# Reshaping a minibinder against a DUF2116 Zn-ribbon protein

The surface covered by this binder combined a helical face, a patch of strand and loops bearing exposed aromatic side chains. It belonged to a DUF2116 family Zn-ribbon domain-containing protein from an unclassified Sediminibacterium, and the 66-residue minibinder met it mainly through its second and third helices. All structures and outcomes described here were computed, and none was measured in an experiment.

Target sequence: MQENLKQCLHCTKKITGRTDKKFCSNHCRSSYHNILYGDRSNYMRRVNGLLMRNRKILSDLFELNRSGATIPLSELYLKGFSTSHFTHQQKKSGSLLLTYCYDYGYHFIGKDTVKIVQQFNSE

Starting binder: SKEETLRRIRELREAARREAGKSREAARRLLRRFMEAQRFVGGDAELSQEFLRAFGVFQDEARPFQ

Backbone model:
Amino acid sequence: MQENLKQCLHCTKKITGRTDKKFCSNHCRSSYHNILYGDRSNYMRRVNGLLMRNRKILSDLFELNRSGATIPLSELYLKGFSTSHFTHQQKKSGSLLLTYCYDYGYHFIGKDTVKIVQQFNSE
Amino acid sequence: SKEETLRRIRELREAARREAGKSREAARRLLRRFMEAQRFVGGDAELSQEFLRAFGVFQDEARPFQ
Repeated sequence: MQENLKQCLHCTKKITGRTDKKFCSNHCRSSYHNILYGDRSNYMRRVNGLLMRNRKILSDLFELNRSGATIPLSELYLKGFSTSHFTHQQKKSGSLLLTYCYDYGYHFIGKDTVKIVQQFNSE
Repeated sequence: SKEETLRRIRELREAARREAGKSREAARRLLRRFMEAQRFVGGDAELSQEFLRAFGVFQDEARPFQ
């Protein structure tokens, strides 16, 4: 009798049968796919939700402060802004660093103040 | 619908590969299209994942104009 020594991709228990069998049970198949695709997709939903909330905060403040006034960082935090979530950053000349949530971003003026910008509108 | 939104996101990803690196104006037009499509993502996990992947392609291609 020839025994296949392959293991379930989820629980690592020995499995036998067809050479294309990857899981010892439907439960393990579902759990593996939940971890691989469900948890990752839920993480990406949370990340995108935070990015869109940040963007809305920036766009609303941008419209309220079109004269170019600086904005306290505490005002962003009170609205629920997350400085750890952004889509990209742009390093400009000198020490200027722009941080963007999609098409709206900001840079620091001082330790606790920022100026809000819109990407491609700084011509 | 979700299927239509997913198709549009995939079209945006391919358009980003072709056009986002061509000019500043092309990048600007694509960015507007991404923001229009975002409104239909809602809280859907698959759409969010695909949207973020497509936007990543856009950012990579548009880098010369940032």

Each round made one swap in the binder and compared it with the incumbent, the best design up to that point.

## Round 1: Arg28Gln

Arg28Gln was predicted to leave binding essentially unchanged, so the starting design remained the incumbent. Arginine, in helix 2, lay against the target's Phe120 and hydrogen-bonded to its backbone. Glutamine did both, suggesting that these contacts did not require a positive charge.

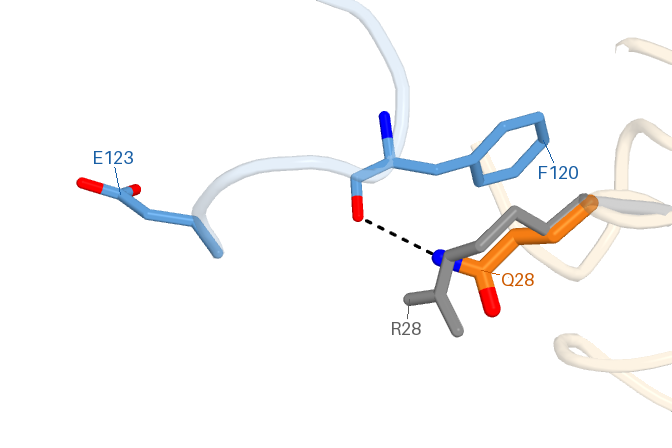
Arg28Gln near the target's Phe120 and Glu123, with the old side chain gray, the new one orange and target residues blue. These views use one predicted model apiece and draw its polar contacts as dashes; the discussion ignores those that don't recur across predictions.

## Round 2: Gly43Glu

Gly43Glu was expected to enhance affinity and was carried forward. This loop position hydrogen-bonded through its backbone to the target's Arg45 both before and after. No new contact explained the gain, though glutamate may have restrained the flexible loop or complemented the arginine's charge from a distance.

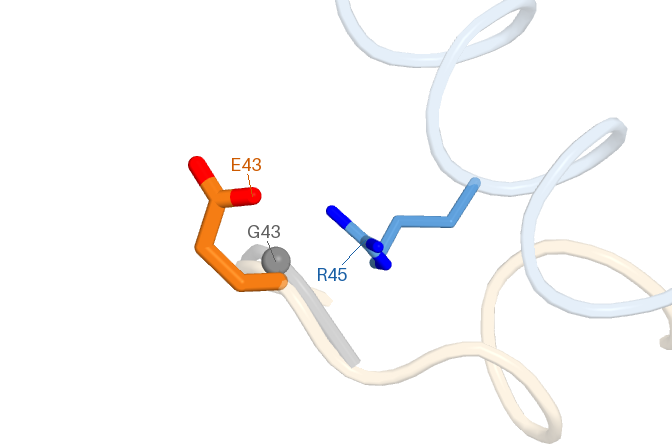
Gly43Glu beside the target's Arg45.

## Round 3: Phe51Ile

Predicted binding strengthened with Phe51Ile, which joined the incumbent. Phenylalanine in helix 3 had rested on the target's Tyr102, whereas isoleucine only grazed the target's Asn48. Meanwhile, the binder's Gln38 gained hydrogen bonds to both of those residues. Removing the bulky ring may have let neighboring side chains settle more closely.

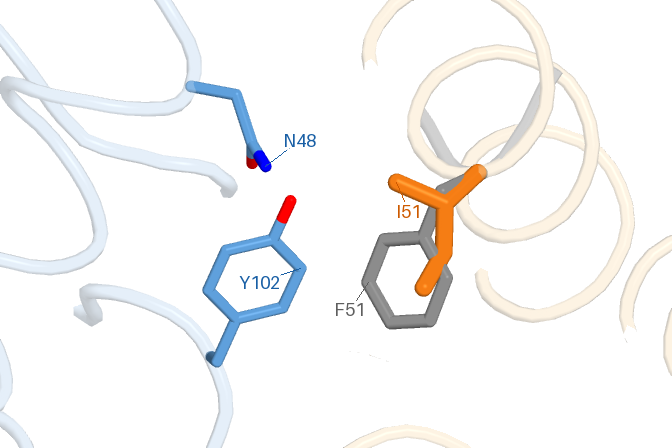
Phe51Ile with the target's Asn48 and Tyr102.

## Round 4: Met35Ser

Met35Ser was predicted to weaken binding severely and was dropped. From helix 2, methionine had reached the target's Met52, Arg55, Tyr102 and Asp103. With serine, the binder could not be placed reliably. A short polar side chain probably could not fill the space between the target's helix and loop.

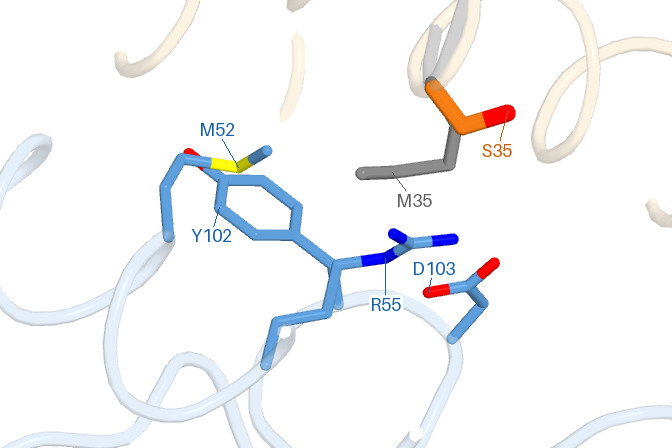
Met35Ser, overlaid on the incumbent's pose, with the target's Met52, Arg55, Tyr102 and Asp103.

## Round 5: Arg24Phe

Expected affinity fell sharply with Arg24Phe, and the incumbent stood. Arginine in helix 2 had lain against the target's Phe120, but the variant had no dependable bound arrangement. Although two aromatic rings can pair well, this spot may have needed arginine's flexible reach or its charge against the ring.

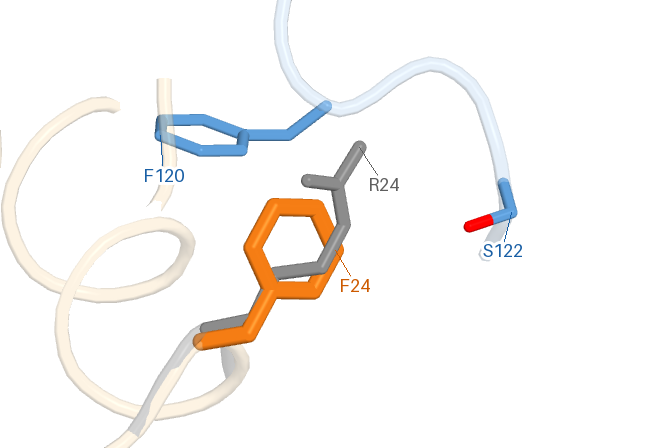
Arg24Phe, overlaid on the incumbent's pose, with the target's Phe120 and Ser122.

## Round 6: Arg28Asn

Arg28Asn was predicted to weaken binding and was set aside. In this incumbent, arginine simply rested on the target's Phe120, as did asparagine, so the contacts did not explain the loss. Since glutamine had been tolerated, asparagine's shorter reach or poorer fit to a helix was a likelier cause than the missing charge.

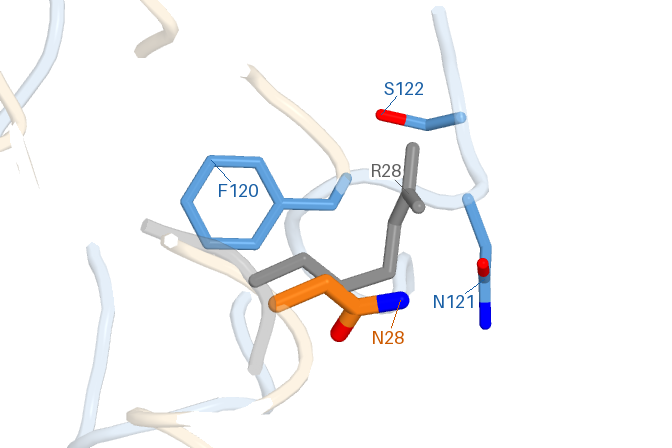
Arg28Asn near the target's Phe120, Asn121 and Ser122.

## Round 7: Phe55Arg

Phe55Arg was expected to reduce affinity greatly and went no further. The binder's phenylalanine, in helix 3, had nestled against the target's Thr87, His88 and Tyr102. Arginine left the docking uncertain, plausibly because a flexible, charged side chain suited this partly aromatic patch poorly.

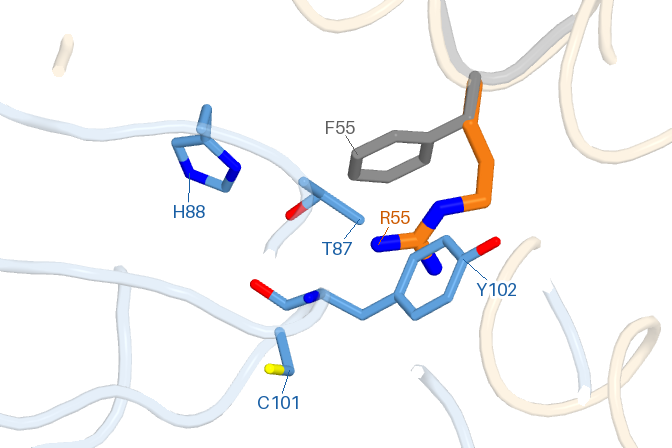
Phe55Arg, overlaid on the incumbent's pose, with the target's Thr87, His88, Cys101 and Tyr102.

## Round 8: Gln38Leu

Gln38Leu was predicted to strengthen binding and entered the incumbent. Glutamine in helix 2 had touched the target's Met52 and hydrogen-bonded to its Asn48 and Tyr102. Leucine gave up those bonds and pressed against Met52 and Tyr102. The binder's Ser48 also shifted from the target's Arg45 to its Asn48, gaining a hydrogen bond there. Nonpolar contact apparently suited the methionine and tyrosine better, with serine taking over part of the polar role.

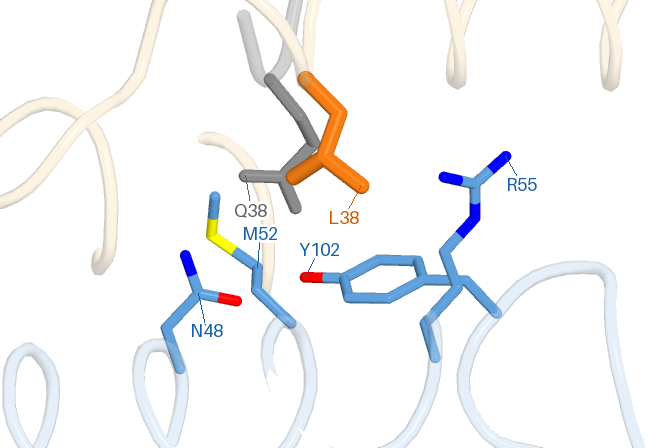
Gln38Leu among the target's Asn48, Met52, Arg55 and Tyr102.

## Round 9: Leu52Asn

A large loss of affinity was predicted for Leu52Asn, which was discarded. Leucine in helix 3 had covered the target's Met44 and Asn48, while the variant yielded no trustworthy complex. Asparagine is only a little smaller, but its amide probably made a poor substitute for hydrocarbon against the methionine.

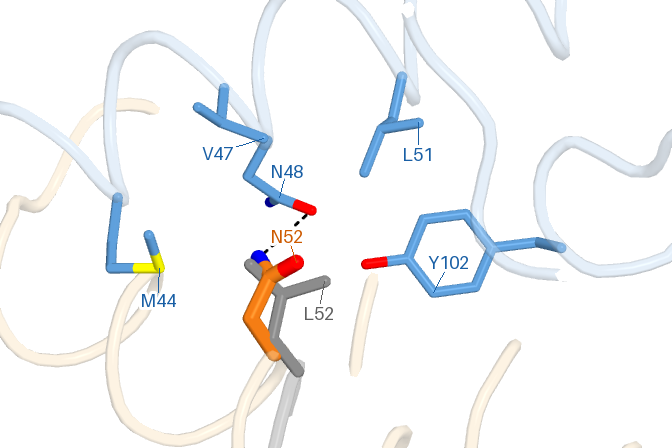
Leu52Asn with the target's Met44, Val47, Asn48, Leu51 and Tyr102.

## Round 10: Ile51Val

Ile51Val made no appreciable difference to expected affinity, and isoleucine stayed. Both side chains only brushed the target's Asn48 and Tyr102. This fit the idea that the earlier gain at this position came from shedding bulk rather than from a particular isoleucine contact.

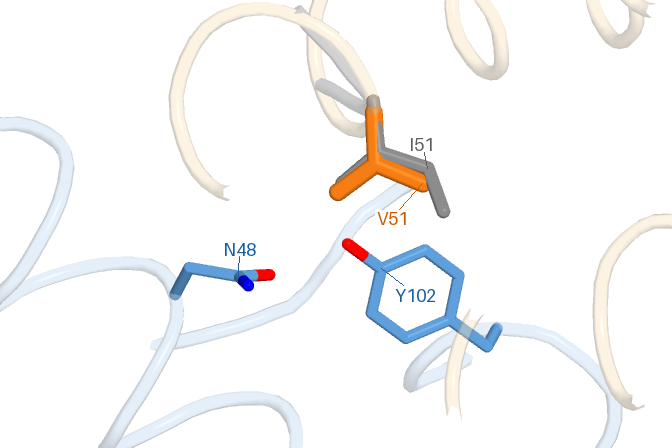
Ile51Val near the target's Asn48 and Tyr102.

## Round 11: Ser48Arg

With Ser48Arg, predicted binding weakened drastically, so serine was retained. The binder's serine, in helix 3, had sat against the target's Asn48 and hydrogen-bonded to it. No credible placement emerged with arginine, which may have crowded the closely apposed helices and brought positive charge near the target's Arg45.

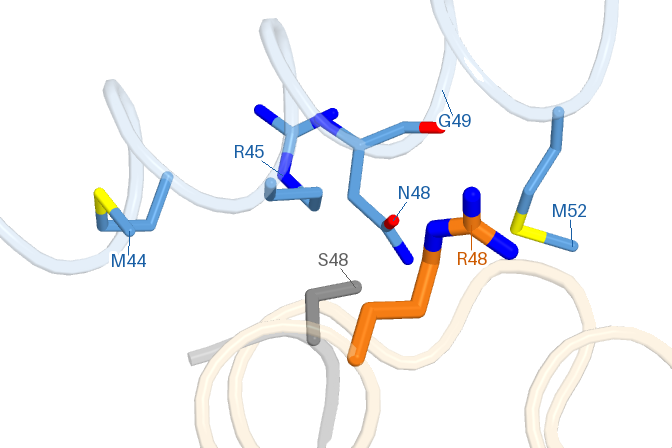
Ser48Arg, overlaid on the incumbent's pose, with the target's Met44, Arg45, Asn48, Gly49 and Met52.

## Round 12: Phe55Leu

Phe55Leu was predicted to weaken binding markedly and was not kept. Where phenylalanine had spanned the target's Thr87, His88 and Tyr102, leucine left the binder without a reliable position. Hydrophobicity alone therefore seemed insufficient, pointing to the ring's size or flat shape.

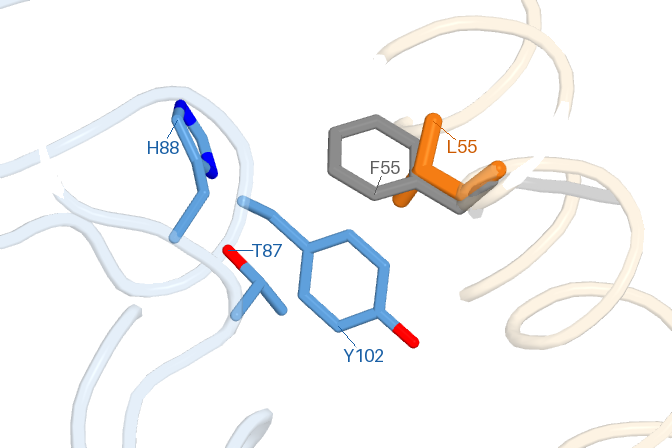
Phe55Leu, overlaid on the incumbent's pose, with the target's Thr87, His88 and Tyr102.

## Round 13: Phe55Ser

The incumbent also held against Phe55Ser, which was expected to reduce affinity steeply. Serine removed the ring that had met the target's Thr87, His88 and Tyr102, and the docking again became uncertain. Charged, aliphatic and small polar replacements had all fared poorly, consistent with a need for an aromatic face.

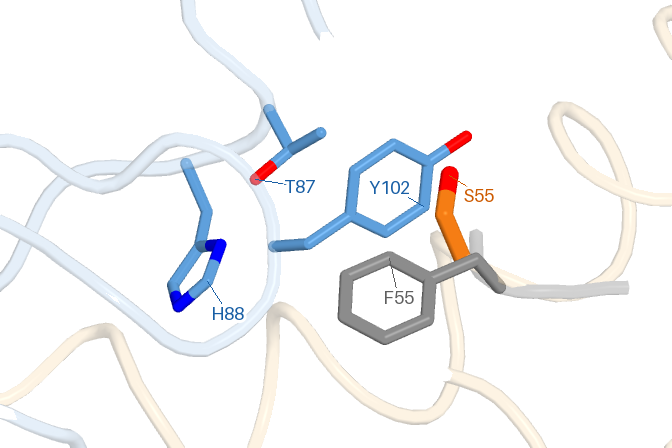
Phe55Ser, overlaid on the incumbent's pose, with the target's Thr87, His88 and Tyr102.

## Round 14: Glu61Ala

Glu61Ala was expected to enhance affinity and was adopted. Neither residue at this helix 3 position made lasting contact with the target, so the interface offered no explanation. Alanine's strong helix preference or the change in charge may have helped indirectly.

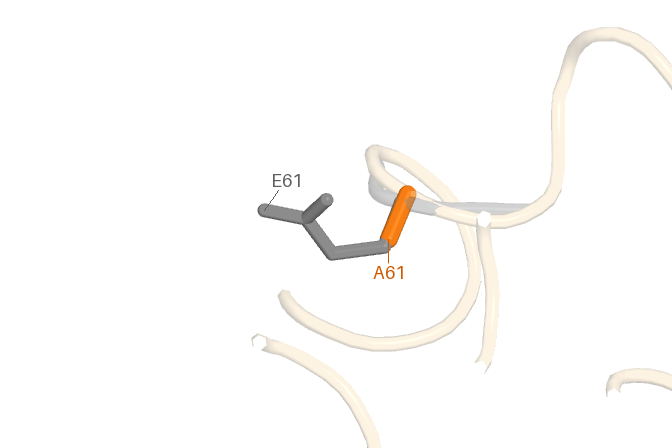
Glu61Ala, with no target residue close enough to be drawn.

## Round 15: Gln59Ala

Predicted binding held about level with Gln59Ala, leaving the incumbent in place. Glutamine in helix 3 had touched and hydrogen-bonded to the target's His88, and alanine kept only the touch. Elsewhere, the binder's Gln66 gained contact with the target's Gln119, while the binder's Ser48 lost its hydrogen bond to the target's Asn48. Either the two bonds contributed little or the new contact offset them.

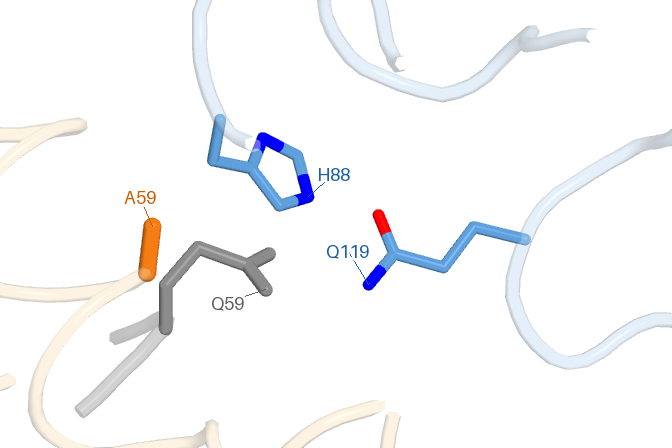
Gln59Ala with the target's His88 and Gln119.

## Round 16: Leu31His

Leu31His was predicted to weaken binding and was passed over. Leucine in helix 2 had contacted the target's Asp103, Gln119 and Phe120, but histidine no longer reached Gln119. Contact with the target's Arg55 also moved from the binder's Met35 to its Leu38. The more polar, rigid ring may have fitted less snugly and nudged the helix.

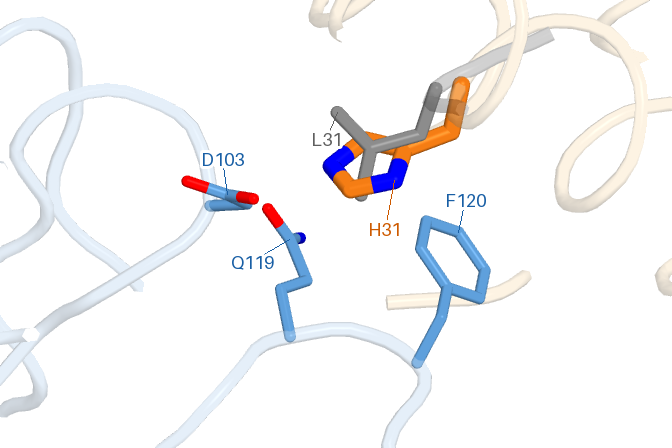
Leu31His among the target's Asp103, Gln119 and Phe120.

## Round 17: Phe65Met

Phe65Met was expected to leave affinity much as it was, and phenylalanine remained. From the binder's terminal loop, either side chain just skimmed the target's Phe120, suggesting a peripheral role.

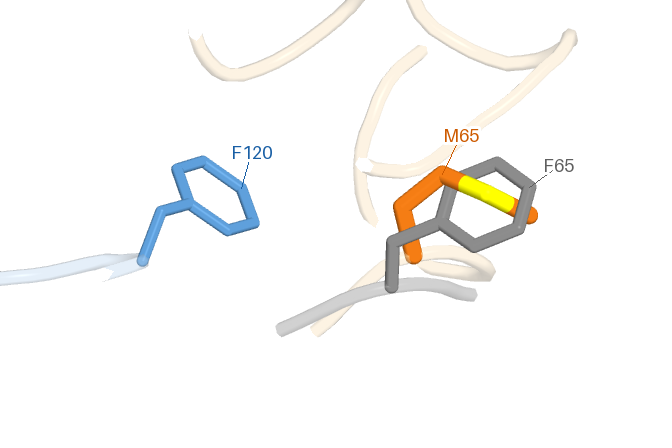
Phe65Met near the target's Phe120.

## The resulting design

The best design carried Gly43Glu, Phe51Ile, Gln38Leu and Glu61Ala. It was predicted to bind far more strongly than the starting binder, with a confidently modelled interface.

Final binder: SKEETLRRIRELREAARREAGKSREAARRLLRRFMEALRFVGEDAELSQEILRAFGVFQDAARPFQ

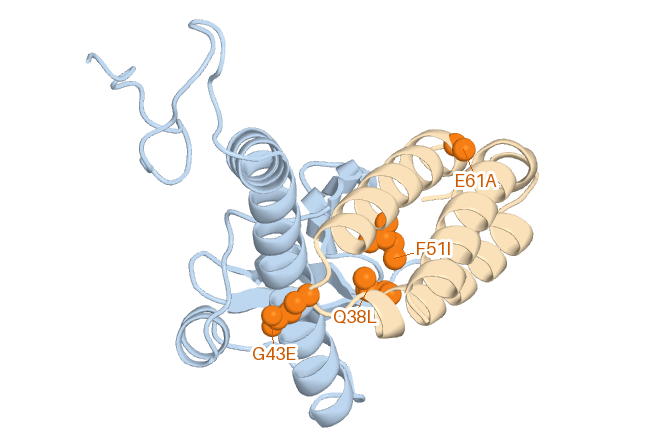
The whole final complex, with the target pale blue, the binder pale orange and side chains that differ from the start as orange spheres.

## What this target wants from a binder

The predictions favored a largely nonpolar center around the target's Tyr102 and helical face. On the binder, that meant an aromatic ring at 55 against the target's Thr87, His88 and Tyr102, a long methionine at 35 bridging helix and loop, and leucines at 38 and 52 against the target's Met52 and Met44, respectively. Beside these, they favored a small serine at binder position 48 and a compact branched residue, isoleucine or valine, at 51.

Around the target's Phe120, the models preferred a binder with arginine at 24, leucine at 31 and a long polar side chain, arginine or glutamine, at 28. Binder positions 59 and 65 tolerated the replacements tried. Glu43 and Ala61 were also favored, though without a clear explanation in the contacts.

The predictions argued against short polar residues at binder positions 28, 35, 52 and 55, leucine or arginine at 55, phenylalanine at 24 or 51, histidine at 31 and arginine at 48. Overall, they favored a close fit of shape over the preservation of every hydrogen bond.